The target is a HicB-like antitoxin domain-containing protein from a toxin-antitoxin system of Rhodospirillales, and the sequence used here may be just one domain of it. The site combines an exposed beta strand with neighbouring helices and loops, offering both nonpolar surface and charged side chains.

Target sequence: MKGYITIVRRGQNDAYQAEVLGVPDCKATAATVDEALDAANKTLRRRATELNTKGMTLPQPRPSHDMFAEVSKRSAVAGACLRAPQMSA

The binder is a nanobody of 119 residues, which starts as: QLQLVESGGGLVQPGGSLRLSCEASGFTFNINYMGWYRQAPGKQRELVAFISSGGSANYADSVKGRFTISRDNAKNTVYLQMNSLRPEDTAIYYCAAEFERRGIQVFYWGKGTPVTVSS

All structures and outcomes here are computed, with binding judged by a predicted interface score and never measured at the bench. Numbering runs sequentially along each chain and follows no antibody scheme.

At the start, the binder's CDR3 loop makes most of the contacts. Its Q105 and F107 form backbone hydrogen bonds with C81 and G79 of the target strand, while its E100, R101 and R102 form salt bridges with target R83, D34 and D38. Each mutant is built on the best design so far, the incumbent, and compared with it.

What happens with the conservative CDR3 changes R101K and I104V? R101 pairs with target D34 and D38, and I104 rests against target N41 and L82.

Result: The mutant comes out behind in the prediction. It has no reliable pose, so contacts cannot tell us which change is responsible.

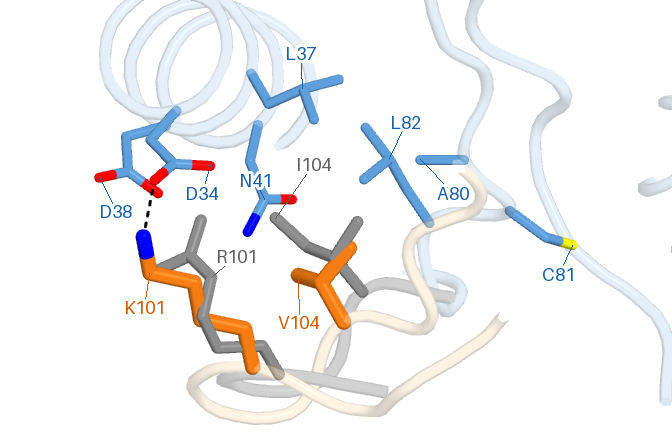
R101K and I104V near target D34, D38, N41 and L82, with old side chains in gray, new ones in orange and target residues in blue. Here and below, any dashes link polar atoms that lie close in one sampled model; the description keeps to bonds found in a majority of the models.

What if I104V is paired with F107G? I104 touches target N41 and L82, while F107 lays its ring against target M67 and F68.

Result: The pair is predicted to destabilize the complex, and no clear binding mode emerges. Glycine removes the ring and loosens the backbone, either of which may hurt, though its effect is not isolated.

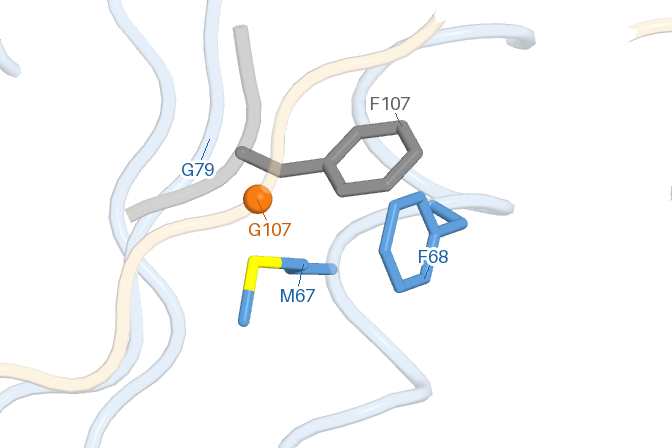
F107G beside target M67, F68 and G79.

How do two nonpolar swaps, V106L and F107I, fare? V106 contacts target L37, next to where F107 meets target M67 and F68.

Result: This mutant is inferior by the score, and its placement is uncertain. Hydrophobicity alone seems insufficient, so shape may matter at one or both positions.

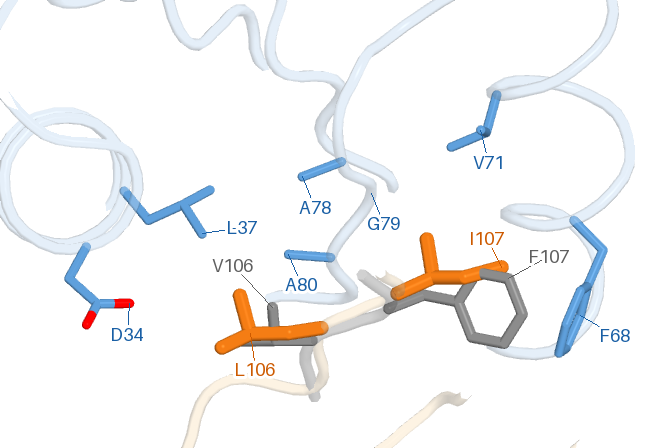
V106L and F107I among target L37, F68, V71 and G79.

What should we expect from R101G with F107E? The arginine reaches target D34 and D38, and the phenylalanine covers target M67 and F68.

Result: The modelled interface deteriorates, leaving no dependable pose. A carboxylate facing nonpolar residues is a plausible cost, but R101G may contribute.

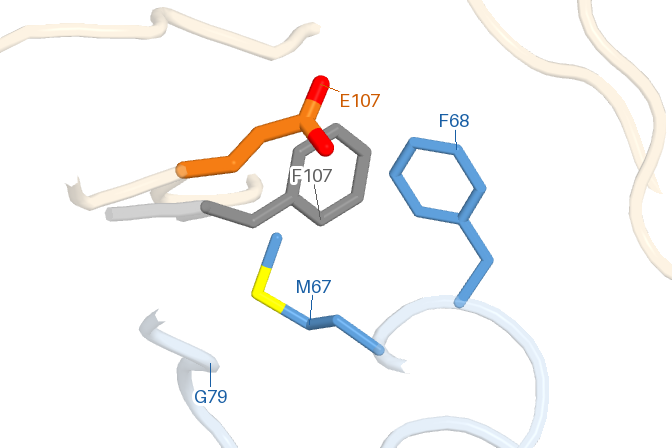
F107E with target M67, F68 and G79.

And if the changes are E100W and Q105S? E100 forms a salt bridge with target R83, and Q105 lies against target M1 while bonding to the C81 backbone.

Result: The prediction puts this mutant behind, without settling on a structure for the complex. Tryptophan cannot keep the salt bridge and serine offers less surface, so either could be to blame.

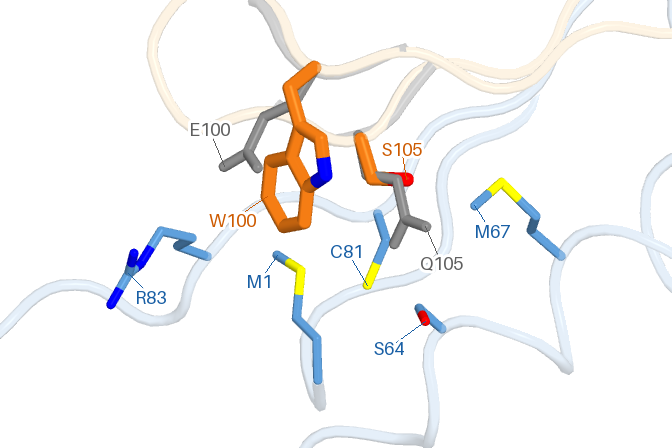
E100W and Q105S near target M1, C81 and R83.

What do Q105Y and F107R do at the two positions that pair with the target strand? The old side chains touch target M1, and M67 and F68, respectively.

Result: The score is essentially unchanged, and the incumbent stays. Both backbone bonds survive. Y105 touches target M1 and M67, R107 lies on target F68, and binder R101 loses its bridge to target D38. Arginine's long aliphatic stem may partly stand in for the ring.

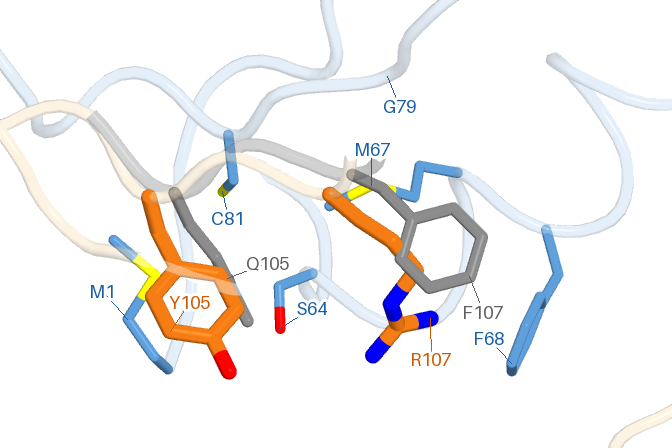
Q105Y and F107R with target M1, M67, F68, G79 and C81.

How about R101N and Q105M, replacing the partner of target D34 and D38 and the neighbour of target M1?

Result: The mutant comes out about level and is not kept. N101 has no lasting contact, while M105 touches target M1 and C81 and keeps its backbone bond. In a shifted pose, the backbone of binder G103 bonds to target R83, and F107 gains packing with target V71 and G79. These gains may offset the lost salt bridges.

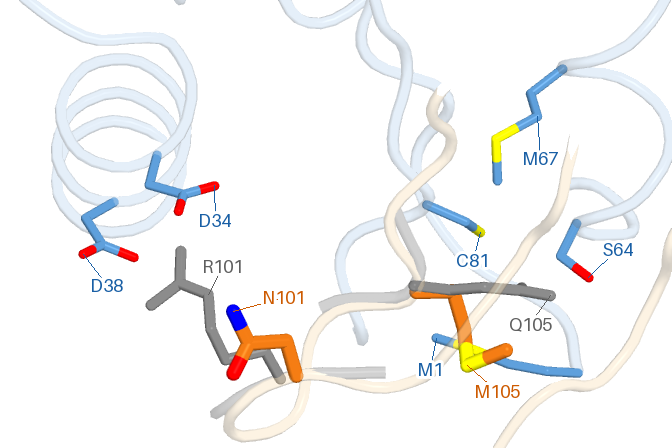
R101N and Q105M near target M1, D34, D38 and C81.

What if those positions take rings, as R101H and Q105F? Again the original side chains engage the target's D34, D38 and M1.

Result: These changes are predicted to destabilize the complex. With no trustworthy pose, the cause remains open.

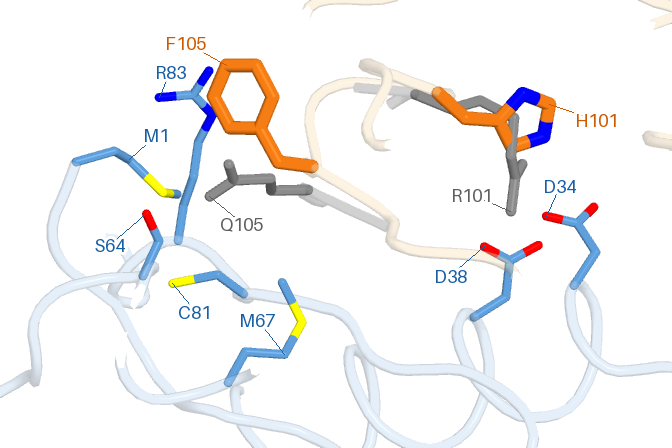
R101H and Q105F near target M1, D34, D38 and C81.

What does R101K do alone, with another positive side chain replacing the one that meets target D34 and D38?

Result: Lysine is inferior by the score, and the binder is not placed with confidence. Charge alone evidently does not reproduce arginine. Yet asparagine is tolerated alongside Q105M, so lost salt bridges cannot be the whole explanation.

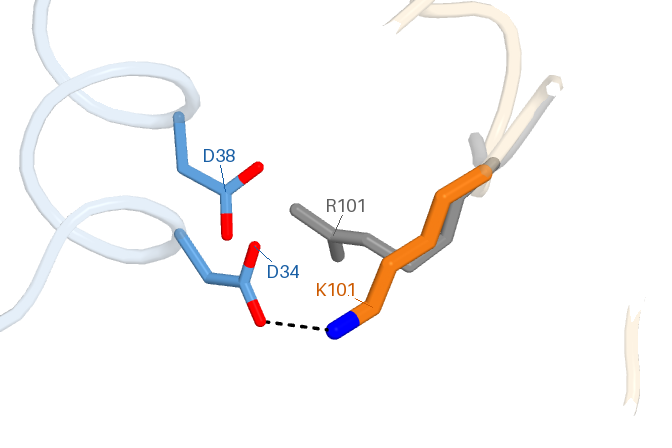
R101K with target D34 and D38.

What follows from E98L, near the beginning of CDR3, where the glutamate has no consistent contact with the target?

Result: The modelled interface improves, and this mutant becomes the incumbent. L98 only grazes target M67, and binder R101 loses its bridge to target D38, so the contacts explain little. The benefit may come from removing a charge beside the target's nonpolar patch.

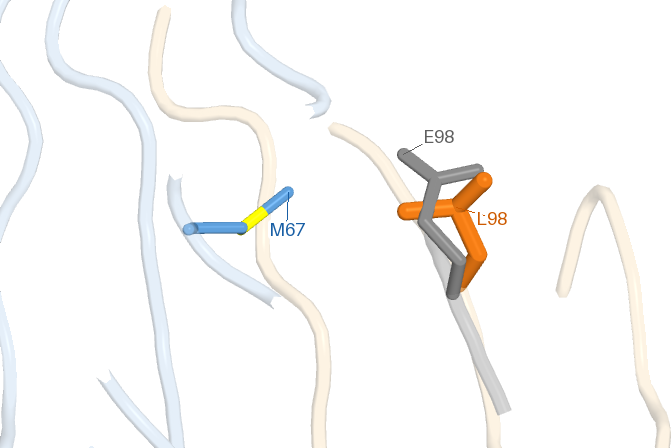
E98L beside target M67.

With L98 in place, how do R101Y and Q105L perform? R101 now pairs only with target D34. Q105 touches target M1 and M67 and hydrogen-bonds to S64 and the C81 backbone.

Result: The pair comes out ahead in the prediction, and both changes are kept. Y101 finds no steady partner, while L105 retains target M1 and the C81 bond. The pose shifts, bringing binder Y33 against target H65 and F68 and letting binder Y37 bond to the F68 backbone, as CDR3 gives up contacts with target V33, L37 and N41. Closer seating around F68 may explain the gain, which belongs to the pair jointly.

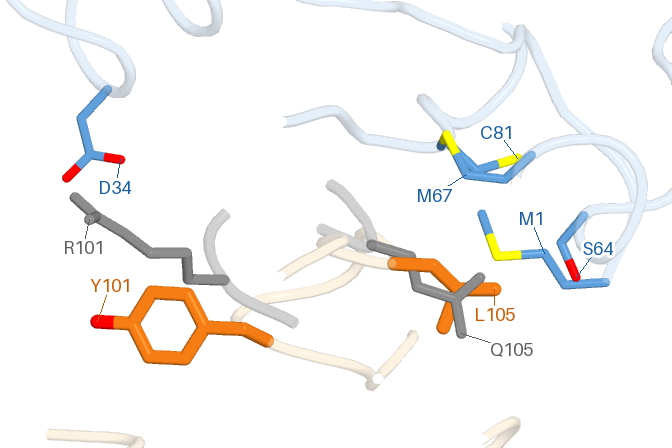
R101Y and Q105L with target M1, D34, S64, M67 and C81.

What about M34V in CDR1 together with L105W? Binder M34 just brushes target F68, and L105 sits against target M1, its backbone bonded to C81.

Result: The mutant is far inferior by the score and lacks a credible pose. Tryptophan may be too bulky for the strand pairing, or valine may disturb the nanobody's core, where this residue usually points.

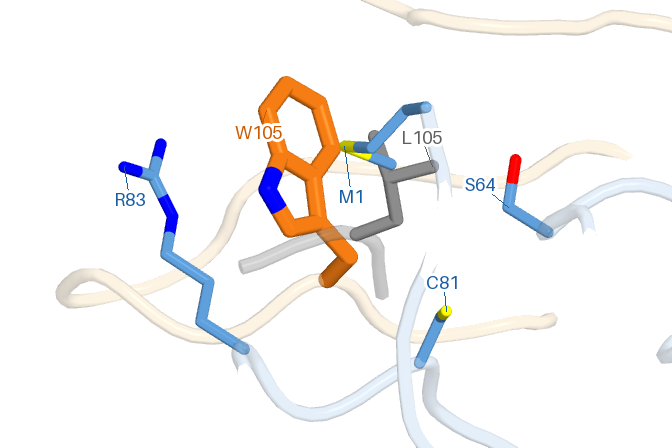
L105W among target M1, S64, C81 and R83.

Suppose one position gains a ring and another loses one, through I104Y and F107L? I104 touches only target L82, while F107 contacts target M67, F68, V71, A78 and G79.

Result: Together they are predicted to stabilize the complex, and both enter the incumbent. Y104 spans target L37, N41 and L82 and hydrogen-bonds to D38. L107 keeps target M67, F68, V71 and the G79 bond, and binder W109 gains target A78. Tyrosine plausibly suits a nonpolar surface edged by an acid, although neither change is tested alone.

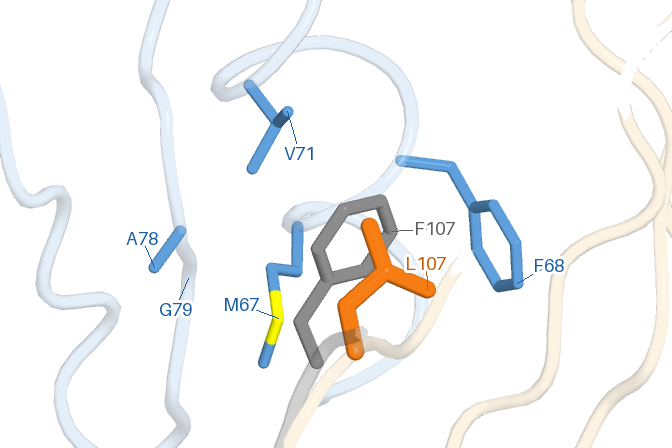
F107L among target M67, F68, V71, A78 and G79.

What does the charge reversal E100R do, given that E100 pairs with target R83?

Result: The modelled interface deteriorates sharply. R100 sits close to target R83, so repulsion probably replaces attraction. Despite some new CDR3 packing, binder Y33 leaves target H65 and F68, and binder Q44 loses its bond to target S75.

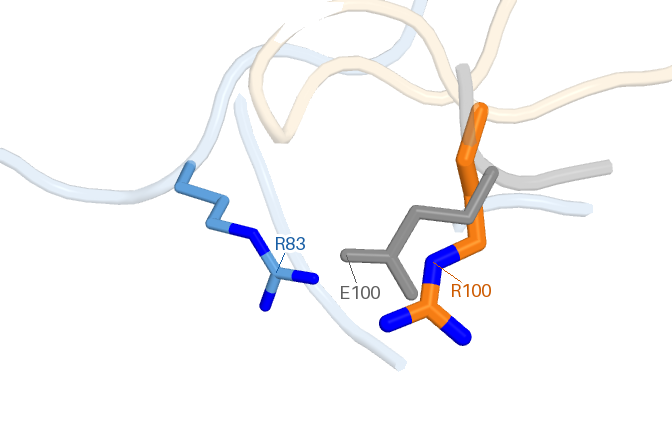
E100R beside target R83.

How does CDR1 respond to Y33M and G35L? Y33 rests on target H65 and F68, and G35 makes only glancing contact with F68.

Result: This mutant falls behind in the prediction. Neither new side chain holds a contact, and binder Y37 loses target F68 and S72, although Y101 picks up target D34 and D38. Losing the ring or adding bulk at 35 may unseat this face of the binder.

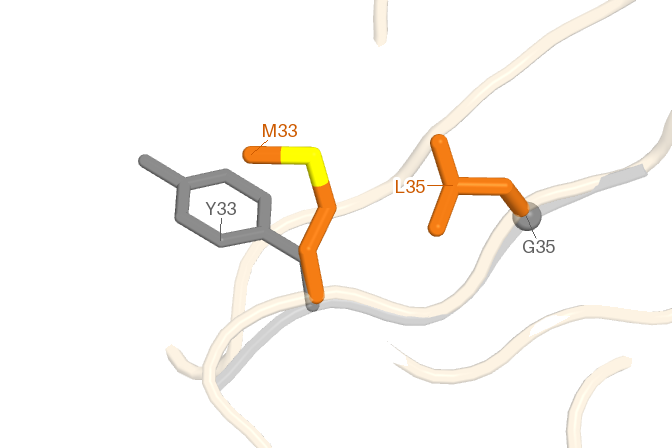
Y33M and G35L, with the previous binder superimposed on the new pose.

What is the effect of L107T alone? The leucine nestles against target M67, F68 and V71, with its backbone bonded to G79.

Result: Threonine is predicted to destabilize the complex greatly, and no well-defined pose remains. Short, polar and branched near the backbone, it probably cannot cover this patch.

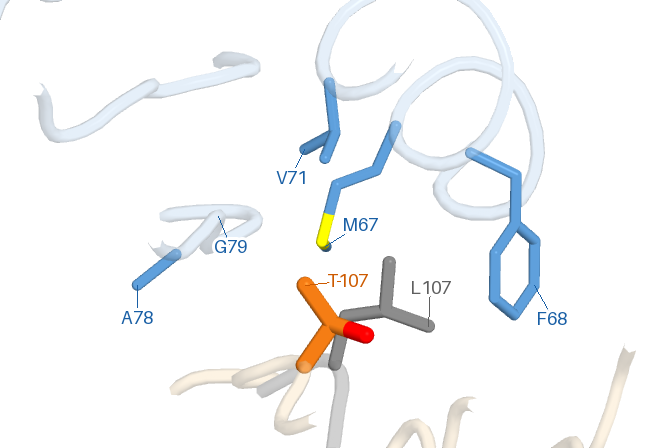
L107T among target M67, F68, V71 and G79.

What comes of Y33P combined with the reversion Y101R? Y33 lies against target H65 and F68, whereas Y101 has no stable contact.

Result: The mutant is superior by the score and takes over as incumbent. P33 keeps both contacts, and R101 regains the bridge to target D34. Binder S52 reaches target H65, Y104 trades target N41 for A80, and binder R45 loses a bond to target S72. The compact proline ring, the restored charge pair or both may help.

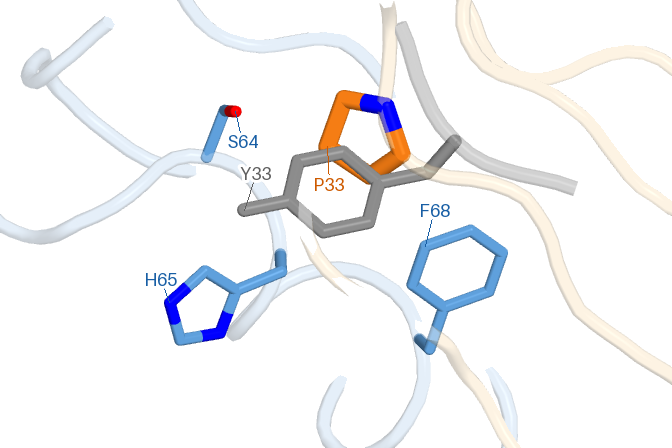
Y33P near target S64, H65 and F68.

Where do P33S and L107M lead? P33 touches target H65 and F68, and L107 now contacts target F68, V71 and G79.

Result: The modelled interface deteriorates. M107 meets target M67, F68 and V71 and keeps the backbone bond, but S33 holds only F68, and binder S52 also leaves target H65. Uncovering H65 is a likely cost, though methionine may share the blame.

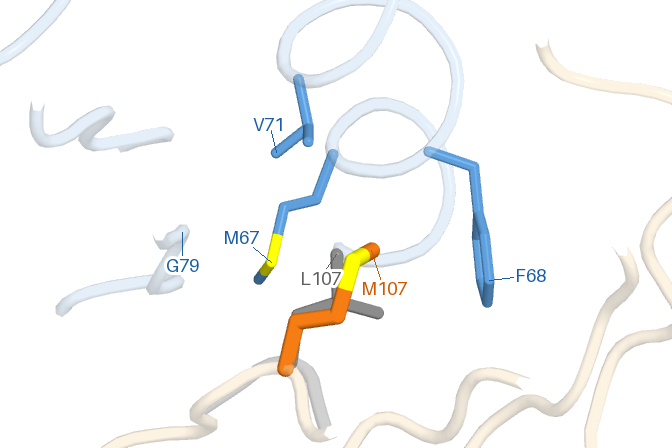
L107M among target M67, F68, V71 and G79.

What does G35V do by itself, at a glycine that scarcely reaches target F68?

Result: It comes out far behind in the prediction. V35 does contact target F68, but binder P33 loses both H65 and F68, and binder Q44 loses target S75, despite a few gains elsewhere. As with leucine here, the added side chain seems to push neighbours off the target.

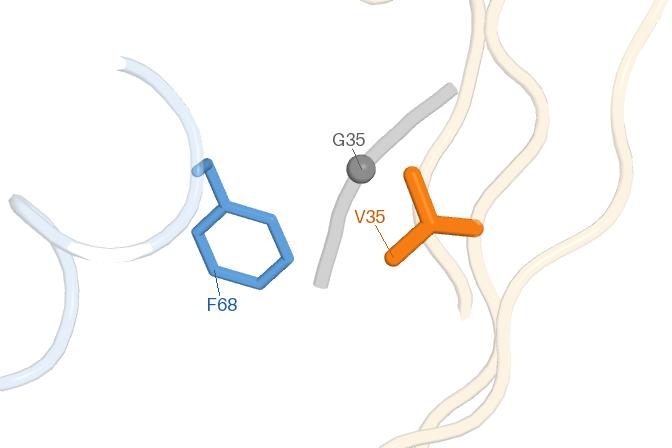
G35V beside target F68.

The best design overall is the incumbent formed by Y33P and Y101R. Relative to the start it carries Y33P, E98L, I104Y, Q105L and F107L, with arginine back at 101. It is far superior to the starting nanobody by the score, and its interface is predicted with confidence.

Final sequence: QLQLVESGGGLVQPGGSLRLSCEASGFTFNINPMGWYRQAPGKQRELVAFISSGGSANYADSVKGRFTISRDNAKNTVYLQMNSLRPEDTAIYYCAALFERRGYLVLYWGKGTPVTVSS

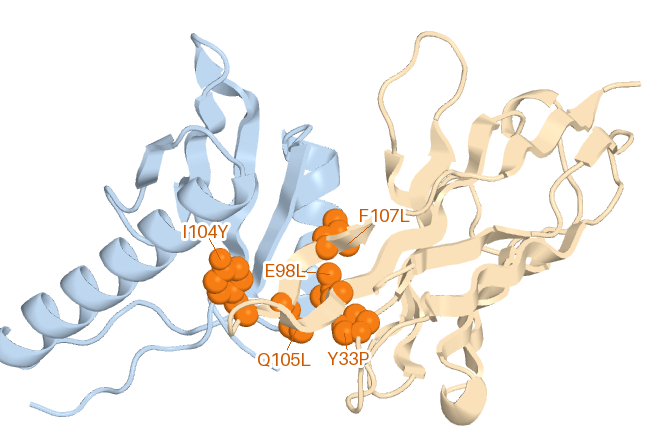
The whole final complex, with the target in pale blue, the binder in pale orange and side chains that differ from the start as orange spheres.

What, then, does this target want? The predictions favor a CDR3 that pairs with the target strand at C81 and G79 through the backbones of 105 and 107, with leucine serving well at both. They also favor a largely nonpolar surround for target F68, supplied by binder P33, Y37, L47, F50, L98 and L107, with W109 on the adjacent target V71, V77 and A78. Leucine is preferred to glutamate at 98, and a ring at 33 can cover target H65 as well.

Around this core, the favored design has Y104 lying on target L37, A80 and L82 and bonding to D38, E100 facing target R83, and R101 and R102 facing target D34 and D38. The bridge from 101 appears dispensable in some settings. Single changes argue against a positive charge at 100, lysine at 101, threonine at 107 and valine in place of G35. Paired changes suggest, less firmly, avoiding leucine at 35, tryptophan at 105, and glycine, glutamate or isoleucine at 107.